Target, a ChaN domain-containing protein of the haem-binding uptake Tiki superfamily, from Mammaliicoccus: MAQREICIIGTPHIRLDQSNQYFLESYQRYIEDANVILNKLQQYNPDLIAIEWDIKNKGQLLKDFNLLSRKQLPLQLNEHHFLAIPLALKLKLPTVIPIDNNQMQTRKIRAAFADEYLENDNPIIYQLLNEAKQSHQNKKAQDLSLYEQLTEYHDTVIPLEQVFAIRSLADSPGIAFSLEWSERNQFMANHIMKNALNHDKTVVFTGMSHVRILKFMIESTGLFKVVPSINILK

Starting minibinder, 76 residues: DQLREDVLAFLRAFLRRAKGNPKGEKAIREQIAVIESVPGDVTQQDVQDVYFDILPNVEDDQKLWLVLFDFESIFL

The two are predicted to dock like this:
Amino acid sequence: MAQREICIIGTPHIRLDQSNQYFLESYQRYIEDANVILNKLQQYNPDLIAIEWDIKNKGQLLKDFNLLSRKQLPLQLNEHHFLAIPLALKLKLPTVIPIDNNQMQTRKIRAAFADEYLENDNPIIYQLLNEAKQSHQNKKAQDLSLYEQLTEYHDTVIPLEQVFAIRSLADSPGIAFSLEWSERNQFMANHIMKNALNHDKTVVFTGMSHVRILKFMIESTGLFKVVPSINILK
Amino acid sequence: DQLREDVLAFLRAFLRRAKGNPKGEKAIREQIAVIESVPGDVTQQDVQDVYFDILPNVEDDQKLWLVLFDFESIFL
Repeated sequence: MAQREICIIGTPHIRLDQSNQYFLESYQRYIEDANVILNKLQQYNPDLIAIEWDIKNKGQLLKDFNLLSRKQLPLQLNEHHFLAIPLALKLKLPTVIPIDNNQMQTRKIRAAFADEYLENDNPIIYQLLNEAKQSHQNKKAQDLSLYEQLTEYHDTVIPLEQVFAIRSLADSPGIAFSLEWSERNQFMANHIMKNALNHDKTVVFTGMSHVRILKFMIESTGLFKVVPSINILK
Repeated sequence: DQLREDVLAFLRAFLRRAKGNPKGEKAIREQIAVIESVPGDVTQQDVQDVYFDILPNVEDDQKLWLVLFDFESIFL
């Protein structure tokens, strides 16, 4: 009948520490924007929430979920403490689902440091690669609110996809980087889809660099409609 | 602990690339010591802390910022 829906929310990585002298000011600013975002996502009414959180750390996720359910905060906060966990609590969902397995980095590390040889070996690829990375830095330097980052930044920026495509032109090290990145994203996509098969509407919170590759992998099955986040957040 | 080994391998290579930038070198060296001293397995939060503690010390150096971009793309 109706096709199952998945909405992927690209988030910035956030770190707040309660011991930081600016903690309270930063927390108040994030929570104000988060409340606007959460009201719109509550109207979408998902019945499953998945997050970029390592599956091996599920125990800590459950502890943090329980703290927030009692209106207490962990010592350190990330983006999920402002967004995914509060959303689940507002919707009275029993948990949020961790989907990440970020264990194998060896090929990506080798590929990243092989870039130092590109200036001599393939200066055109070297130049294009650095321009793509600089474009990402310029976007991150913008003074965007959390709402703006979720609604404008990730919809218009493709920094990591450009770096993938360009780095792979550097042959074996670049290809190996792309394969390892794809493996992690396929793991995440599979965990999203396995859980979403039993649900009507799934919201996924993940770093914004994962949004387009996850969309591609999920849509390729033909089993889900990937709803653009902007359709929900505006 | 594979995550600890991977993070340290990256940071040691990063430190070599930071030669000539004392502020960046100091920040990277401090984070190596932090990761070495983590009791038990290194967590994803420990890795995020490395990123955020290095960022303000290298963001104005284009060469080092490009290396930090790779740290973000690999680990975060």

The site includes a target loop bearing His13, Ile14 and Arg15, a helical face with Ile109, Phe113 and Glu116, and a helical region with Lys133, His136, Lys140, Leu160 and Val163. The binder meets it with helices 1, 3 and 4. All structures and binding outcomes here are computed from models, not measured. Each trial changes the parent, the best design so far.

Q: What does A13G + Y51I + F69H + F75S do to the starting design?

A: Predicted affinity is far lower. In the parent, binder Phe69 rests against target Lys133, His136, Leu160 and Val163, and binder Phe75 against target Ile109. Smaller, more polar replacements probably cover these surfaces poorly, and glycine may loosen helix 1. The variant cannot be placed reliably, so these remain inferences.

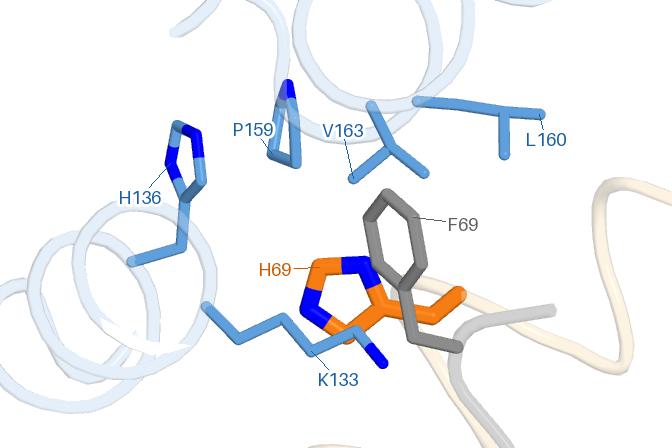
F69H by target Lys133, His136, Leu160 and Val163, with the old side chain gray, the new one orange and target residues blue. Dashes in these pictures mark polar contacts in a single prediction; some don't hold up in repeat predictions, and the text doesn't count them.

Q: How does A13R + Q62P + W65R + L76Q fare?

A: Computed binding is about level, and the parent stays. Binder Arg13 lies on target Phe113 as alanine did, and binder Gln76 still meets target His13. Proline at 62 forfeits a hydrogen bond to target Gln134, while arginine at 65 trades tryptophan's packing for a backbone hydrogen bond to target Gln137. These positions seem tolerant, though gains and losses could cancel.

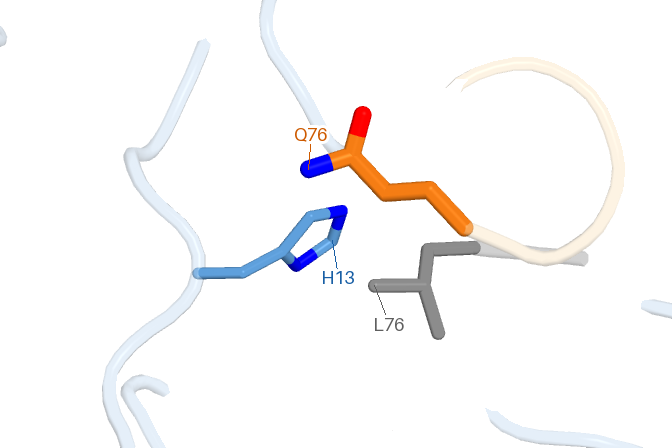
L76Q beside target His13.

Q: What about D49E + E72D + L76D?

A: This is a poorer predicted binder, with no dependable placement. The parent's Asp49 and Glu72 form salt bridges with target Arg15 and Lys140. The changes keep those charges but alter their reach, and aspartate at 76 puts a charge where leucine lay on target His13. Any of these might contribute.

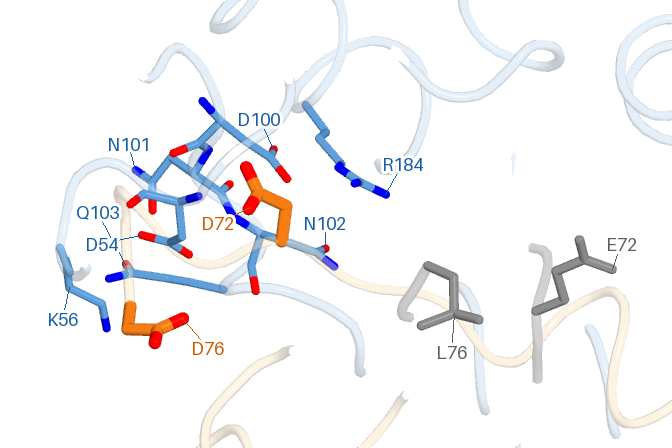
L76D and E72D laid onto the parent's pose, with target residues including Asn102, Gln103 and Arg184.

Q: What follows from F10Y + F52K + I74F + L76Y?

A: The set is predicted to weaken binding. Lysine removes the binder ring that covered target His13, Ile14 and Arg15, and may be repelled by that arginine. Phenylalanine may crowd the spot where binder Ile74 fitted against target Gln105, Lys108 and Ile109. The model is too uncertain to check either idea.

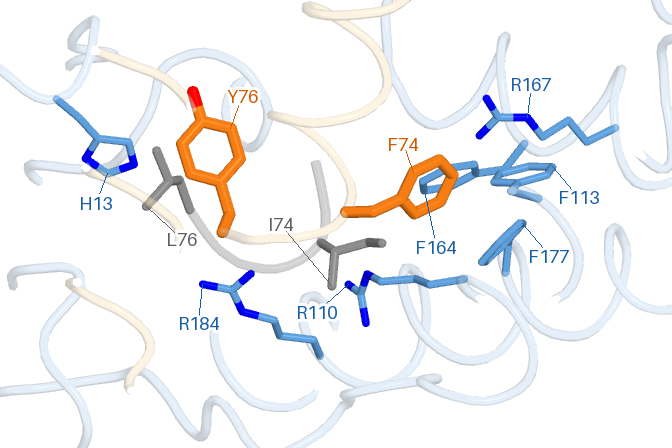
I74F and L76Y, with target residues including His13, Phe113, Phe164 and Arg184.

Q: And Q2M + F14D + D53G + F75Y?

A: Computed binding goes down sharply, and no clear pose emerges. Glycine cannot keep binder Asp53's salt bridge to target Arg15, and tyrosine adds a hydroxyl to the ring that met target Ile109. Binder Phe14 had no stable target contact, so a charge there might instead disturb the binder's own fold.

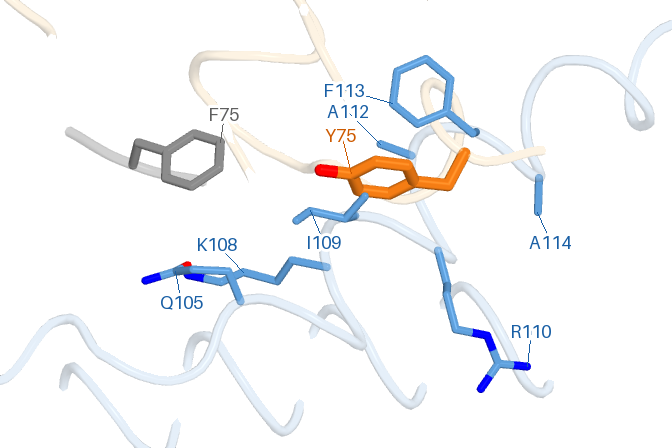
F75Y laid onto the parent's pose, near target Gln105, Lys108, Ile109 and Phe113.

Q: Where does D6E + F10L + D53I + L76N lead?

A: Predicted affinity is lower. Isoleucine removes binder Asp53's charge pairing with target Arg15, and leucine replaces the binder ring lying on target Phe113. Both are plausible costs, but the new contacts cannot be modelled with confidence.

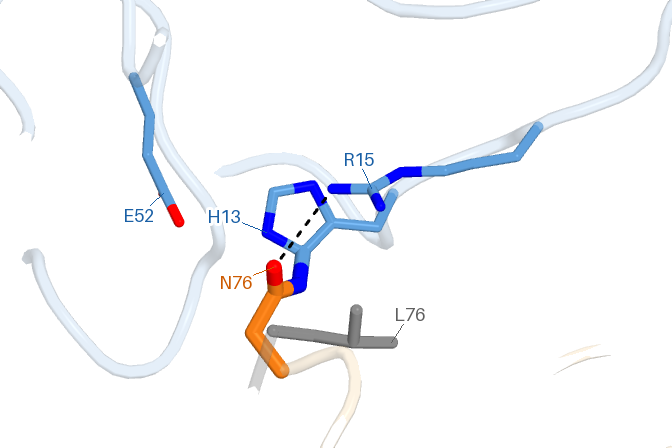
L76N near target His13, Arg15 and Glu52.

Q: What happens with F10K + D53Q + F69I?

A: The result is a much poorer predicted binder, without a trustworthy pose. Lysine brings a charge to target Phe113, neutral glutamine cannot form a salt bridge with target Arg15, and isoleucine lacks the flat face that binder Phe69 presented to target His136 and Leu160. Three parts of the interface probably suffer together.

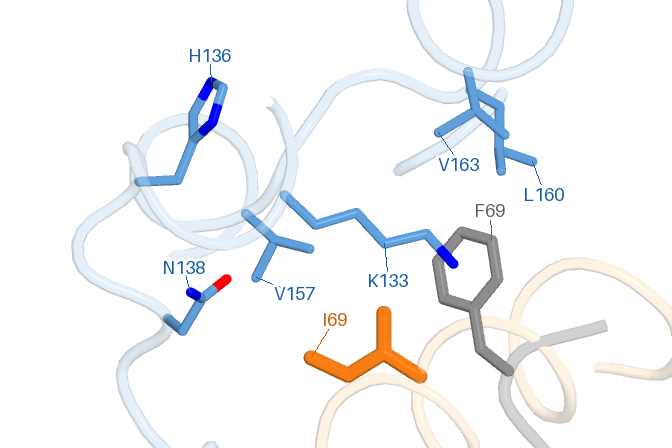
F69I among target Lys133, His136, Leu160 and Val163.

Q: How does Q48R + D49N + W65Q compare?

A: Computed binding goes up sharply, and this becomes the parent. Binder Gln48 only grazed the target. Arginine now lies against target His13, hydrogen-bonds to the backbone of Ile14 and forms a salt bridge with Glu79. Binder Asn49 exchanges aspartate's salt bridge for hydrogen bonds to target Arg15 and Gln76, while binder Gln65 gives up most of tryptophan's packing. Arginine's length and charge seem well suited here, though the gain belongs to the set.

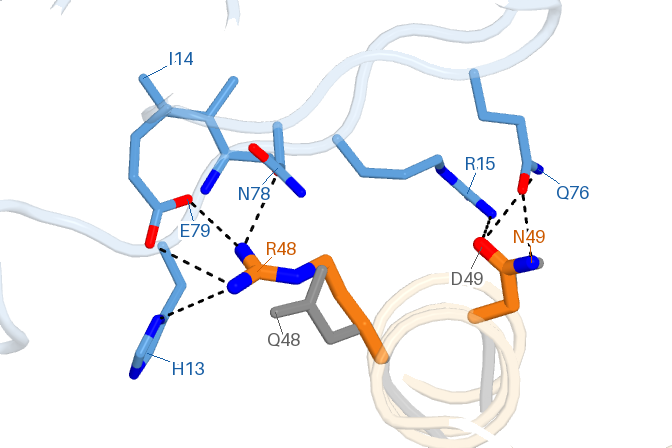
Q48R and D49N with target His13, Ile14, Arg15, Gln76 and Glu79.

Q: What is the effect of A9L + A13E + S37N + L55E?

A: The changes are predicted to strengthen binding, and all are carried forward. Binder Leu9 reaches target Ile109, adding a hydrophobic contact that alanine lacked. Binder Glu55 pairs with target Lys140, where leucine made no lasting contact. Binder Glu13 stays on target Phe113 but sits near the like charge of target Glu116, which gains a salt bridge from binder Arg16. Position 37 remains unengaged. The added packing and charge pairs may outweigh the repulsion.

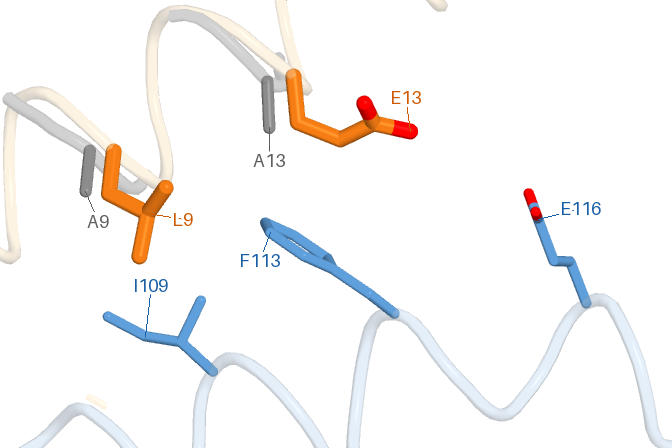
A13E and A9L by target Ile109, Phe113 and Glu116.

Q: What comes of F10L + F69Y + L76K?

A: Predicted affinity is much lower, and the binder shifts on the target. Binder Tyr69 loses phenylalanine's seat among target Lys133, His136, Leu160 and Val163, perhaps because the hydroxyl does not fit. Binder Leu9 also leaves target Ile109. Binder Leu10 still covers target Ile109 and Phe113, and binder Lys76 gains backbone hydrogen bonds, apparently without compensating.

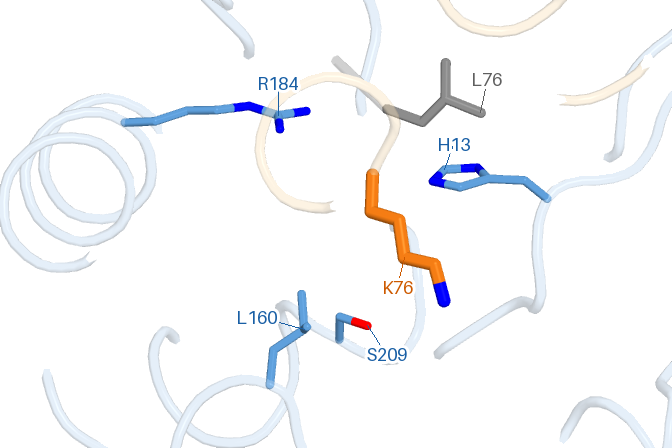
L76K with target His13, Leu160, Arg184 and Ser209.

Q: How about Q45R + D70P + S73A + L76A?

A: Computed binding falls steeply, leaving the pose unresolved. Binder Asp70 formed salt bridges with target Lys133 and Arg167. Proline removes that charge and is likely to distort helix 4. The alanines also shorten binder side chains that touched target Phe164 and His13.

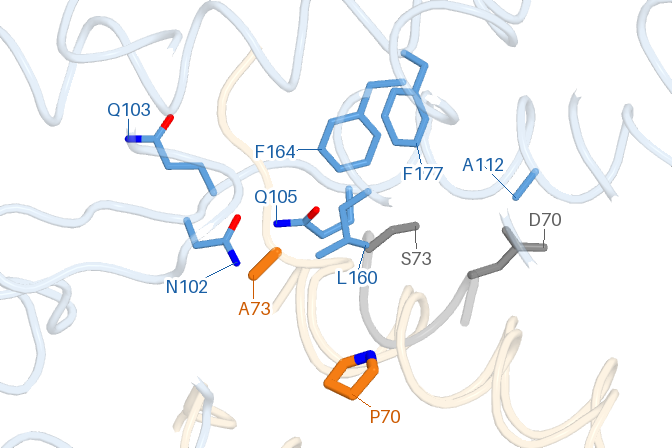
D70P and S73A laid onto the parent's pose, with target residues including Ala112, Leu160 and Phe164.

Q: What does Q2E + Q45D + R48K + F52Y do?

A: It yields a far poorer predicted binder. Binder Lys48 keeps the salt bridge to target Glu79 but loses arginine's contacts with target His13 and Ile14, suggesting that charge alone is not enough. Binder Tyr52 hydrogen-bonds to the backbone of target His13 and stays on Arg15, but no longer packs against His13 or Ile14.

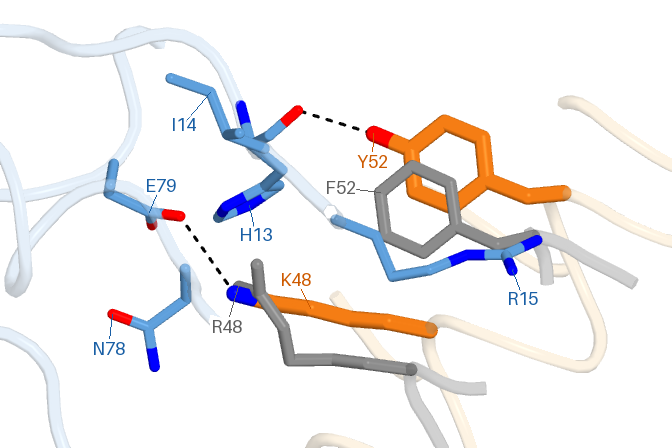
R48K and F52Y with target His13, Ile14, Arg15 and Glu79.

Q: What if L9A + R48Q + N49D restores three starting residues?

A: Predicted affinity is lower. Binder Ala9 falls short of target Ile109, and binder Gln48 merely brushes target His13. Binder Asp49 regains its salt bridge to target Arg15 but drops the hydrogen bond to target Gln76. This supports the value of the three replaced residues as a group, without separating them.

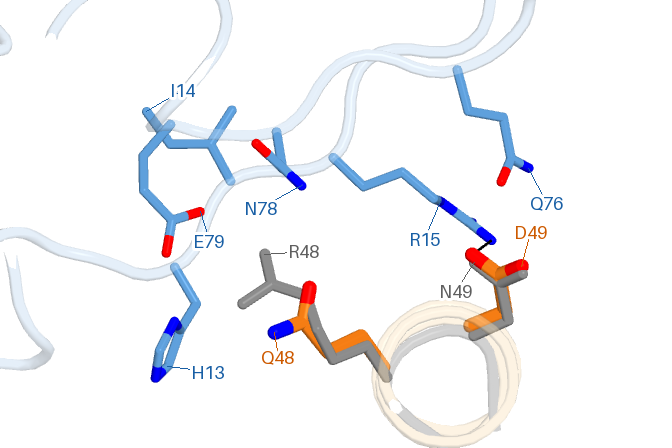
R48Q and N49D with target His13, Ile14, Arg15, Gln76 and Glu79.

Q: How does R16H + R17K + N49Q + L76K turn out?

A: It is predicted to weaken binding greatly. Binder His16 loses the salt bridge to target Glu116, although binder Lys17 keeps its own. Binder Gln49, one carbon longer than asparagine, no longer bonds to target Arg15 or Gln76. Binder Lys76 preserves leucine's contacts, so the losses at 16 and 49 look the likelier causes.

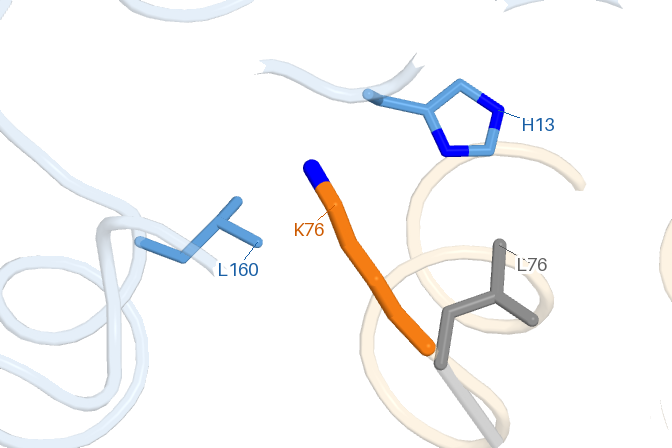
L76K near target His13 and Leu160.

Q: And Q45A + R48Q + F75Y?

A: Computed binding goes down by a wide margin. Glutamine at binder position 48 again loses arginine's links to target Ile14 and Glu79, and hardly reaches His13. Binder Tyr75 retains target Gln105 but loses the packing on Ile109 and a backbone hydrogen bond to Asn102. Binder Gln45 had little contact to give up, so the other changes probably matter more.

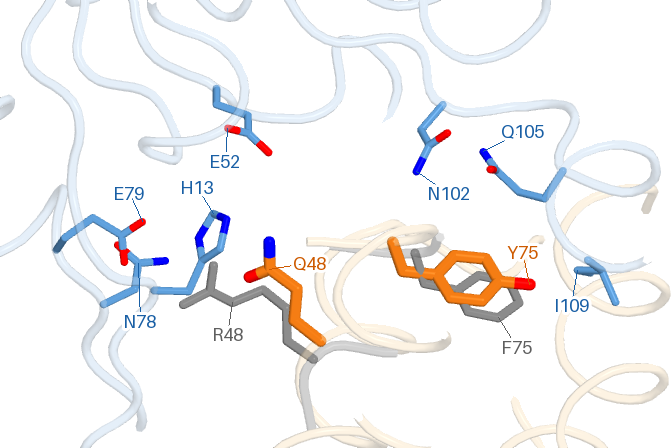
F75Y and R48Q with target His13, Glu79, Asn102, Gln105 and Ile109.

Q: What results from F52R + Q62K + L66V?

A: Predicted affinity is far lower. Binder Arg52 leaves target His13, Ile14 and Arg15 for Gln18, possibly pushed away by Arg15's like charge, and binder Asn49 loses its bond to that arginine. Binder Lys62 drops a hydrogen bond to target Gln134. Binder Val66 touches more target residues than leucine did, which does not rescue the set.

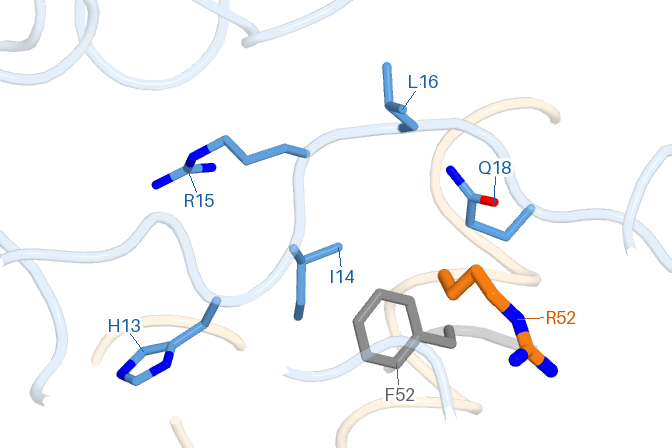
F52R with target His13, Ile14, Arg15 and Gln18.

The best design overall carries A9L + A13E + S37N + Q48R + D49N + L55E + W65Q. It is a far better predicted binder than the start, with a confidently modelled interface.

Final sequence: DQLREDVLLFLREFLRRAKGNPKGEKAIREQIAVIENVPGDVTQQDVRNVYFDIEPNVEDDQKLQLVLFDFESIFL

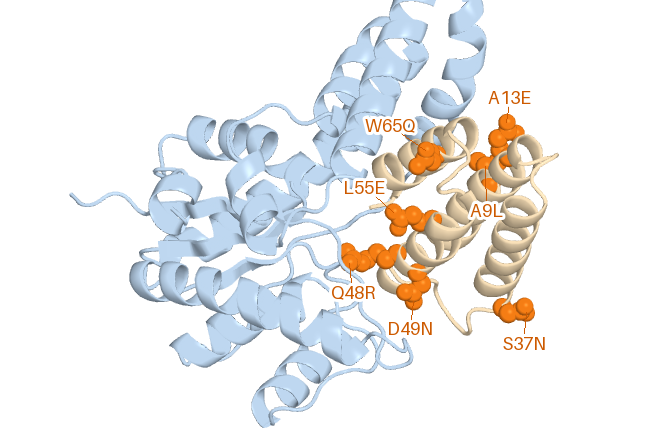
The final complex, target pale blue and binder pale orange, with side chains that differ from the start as orange spheres.

Q: What does this target want from a binder?

A: Every trial combines changes, so the preferences are inferred. At the target's His13 loop, the predictions favor binder Arg48 reaching target Glu79, a short amide at 49, Phe52 covering the loop and Asp53 pairing with target Arg15. Around target Ile109 and Phe113, they favor hydrophobic binder residues Leu9, Phe10, Ile74 and Phe75. Binder Phe69 suits the patch by target Leu160 and Val163.

They also favor complementary charges: binder Arg16 and Arg17 for target Glu116, binder Glu55 and Glu72 for target Lys140, and binder Asp70 for target Lys133 and Arg167. Binder positions 13 and 65 appear more forgiving.

The predictions discourage lysine or glutamine at 48, a positive charge at 52, losing the acid at 53 and proline at 70. Every set that replaces an interface phenylalanine, even with tyrosine, lowers computed binding.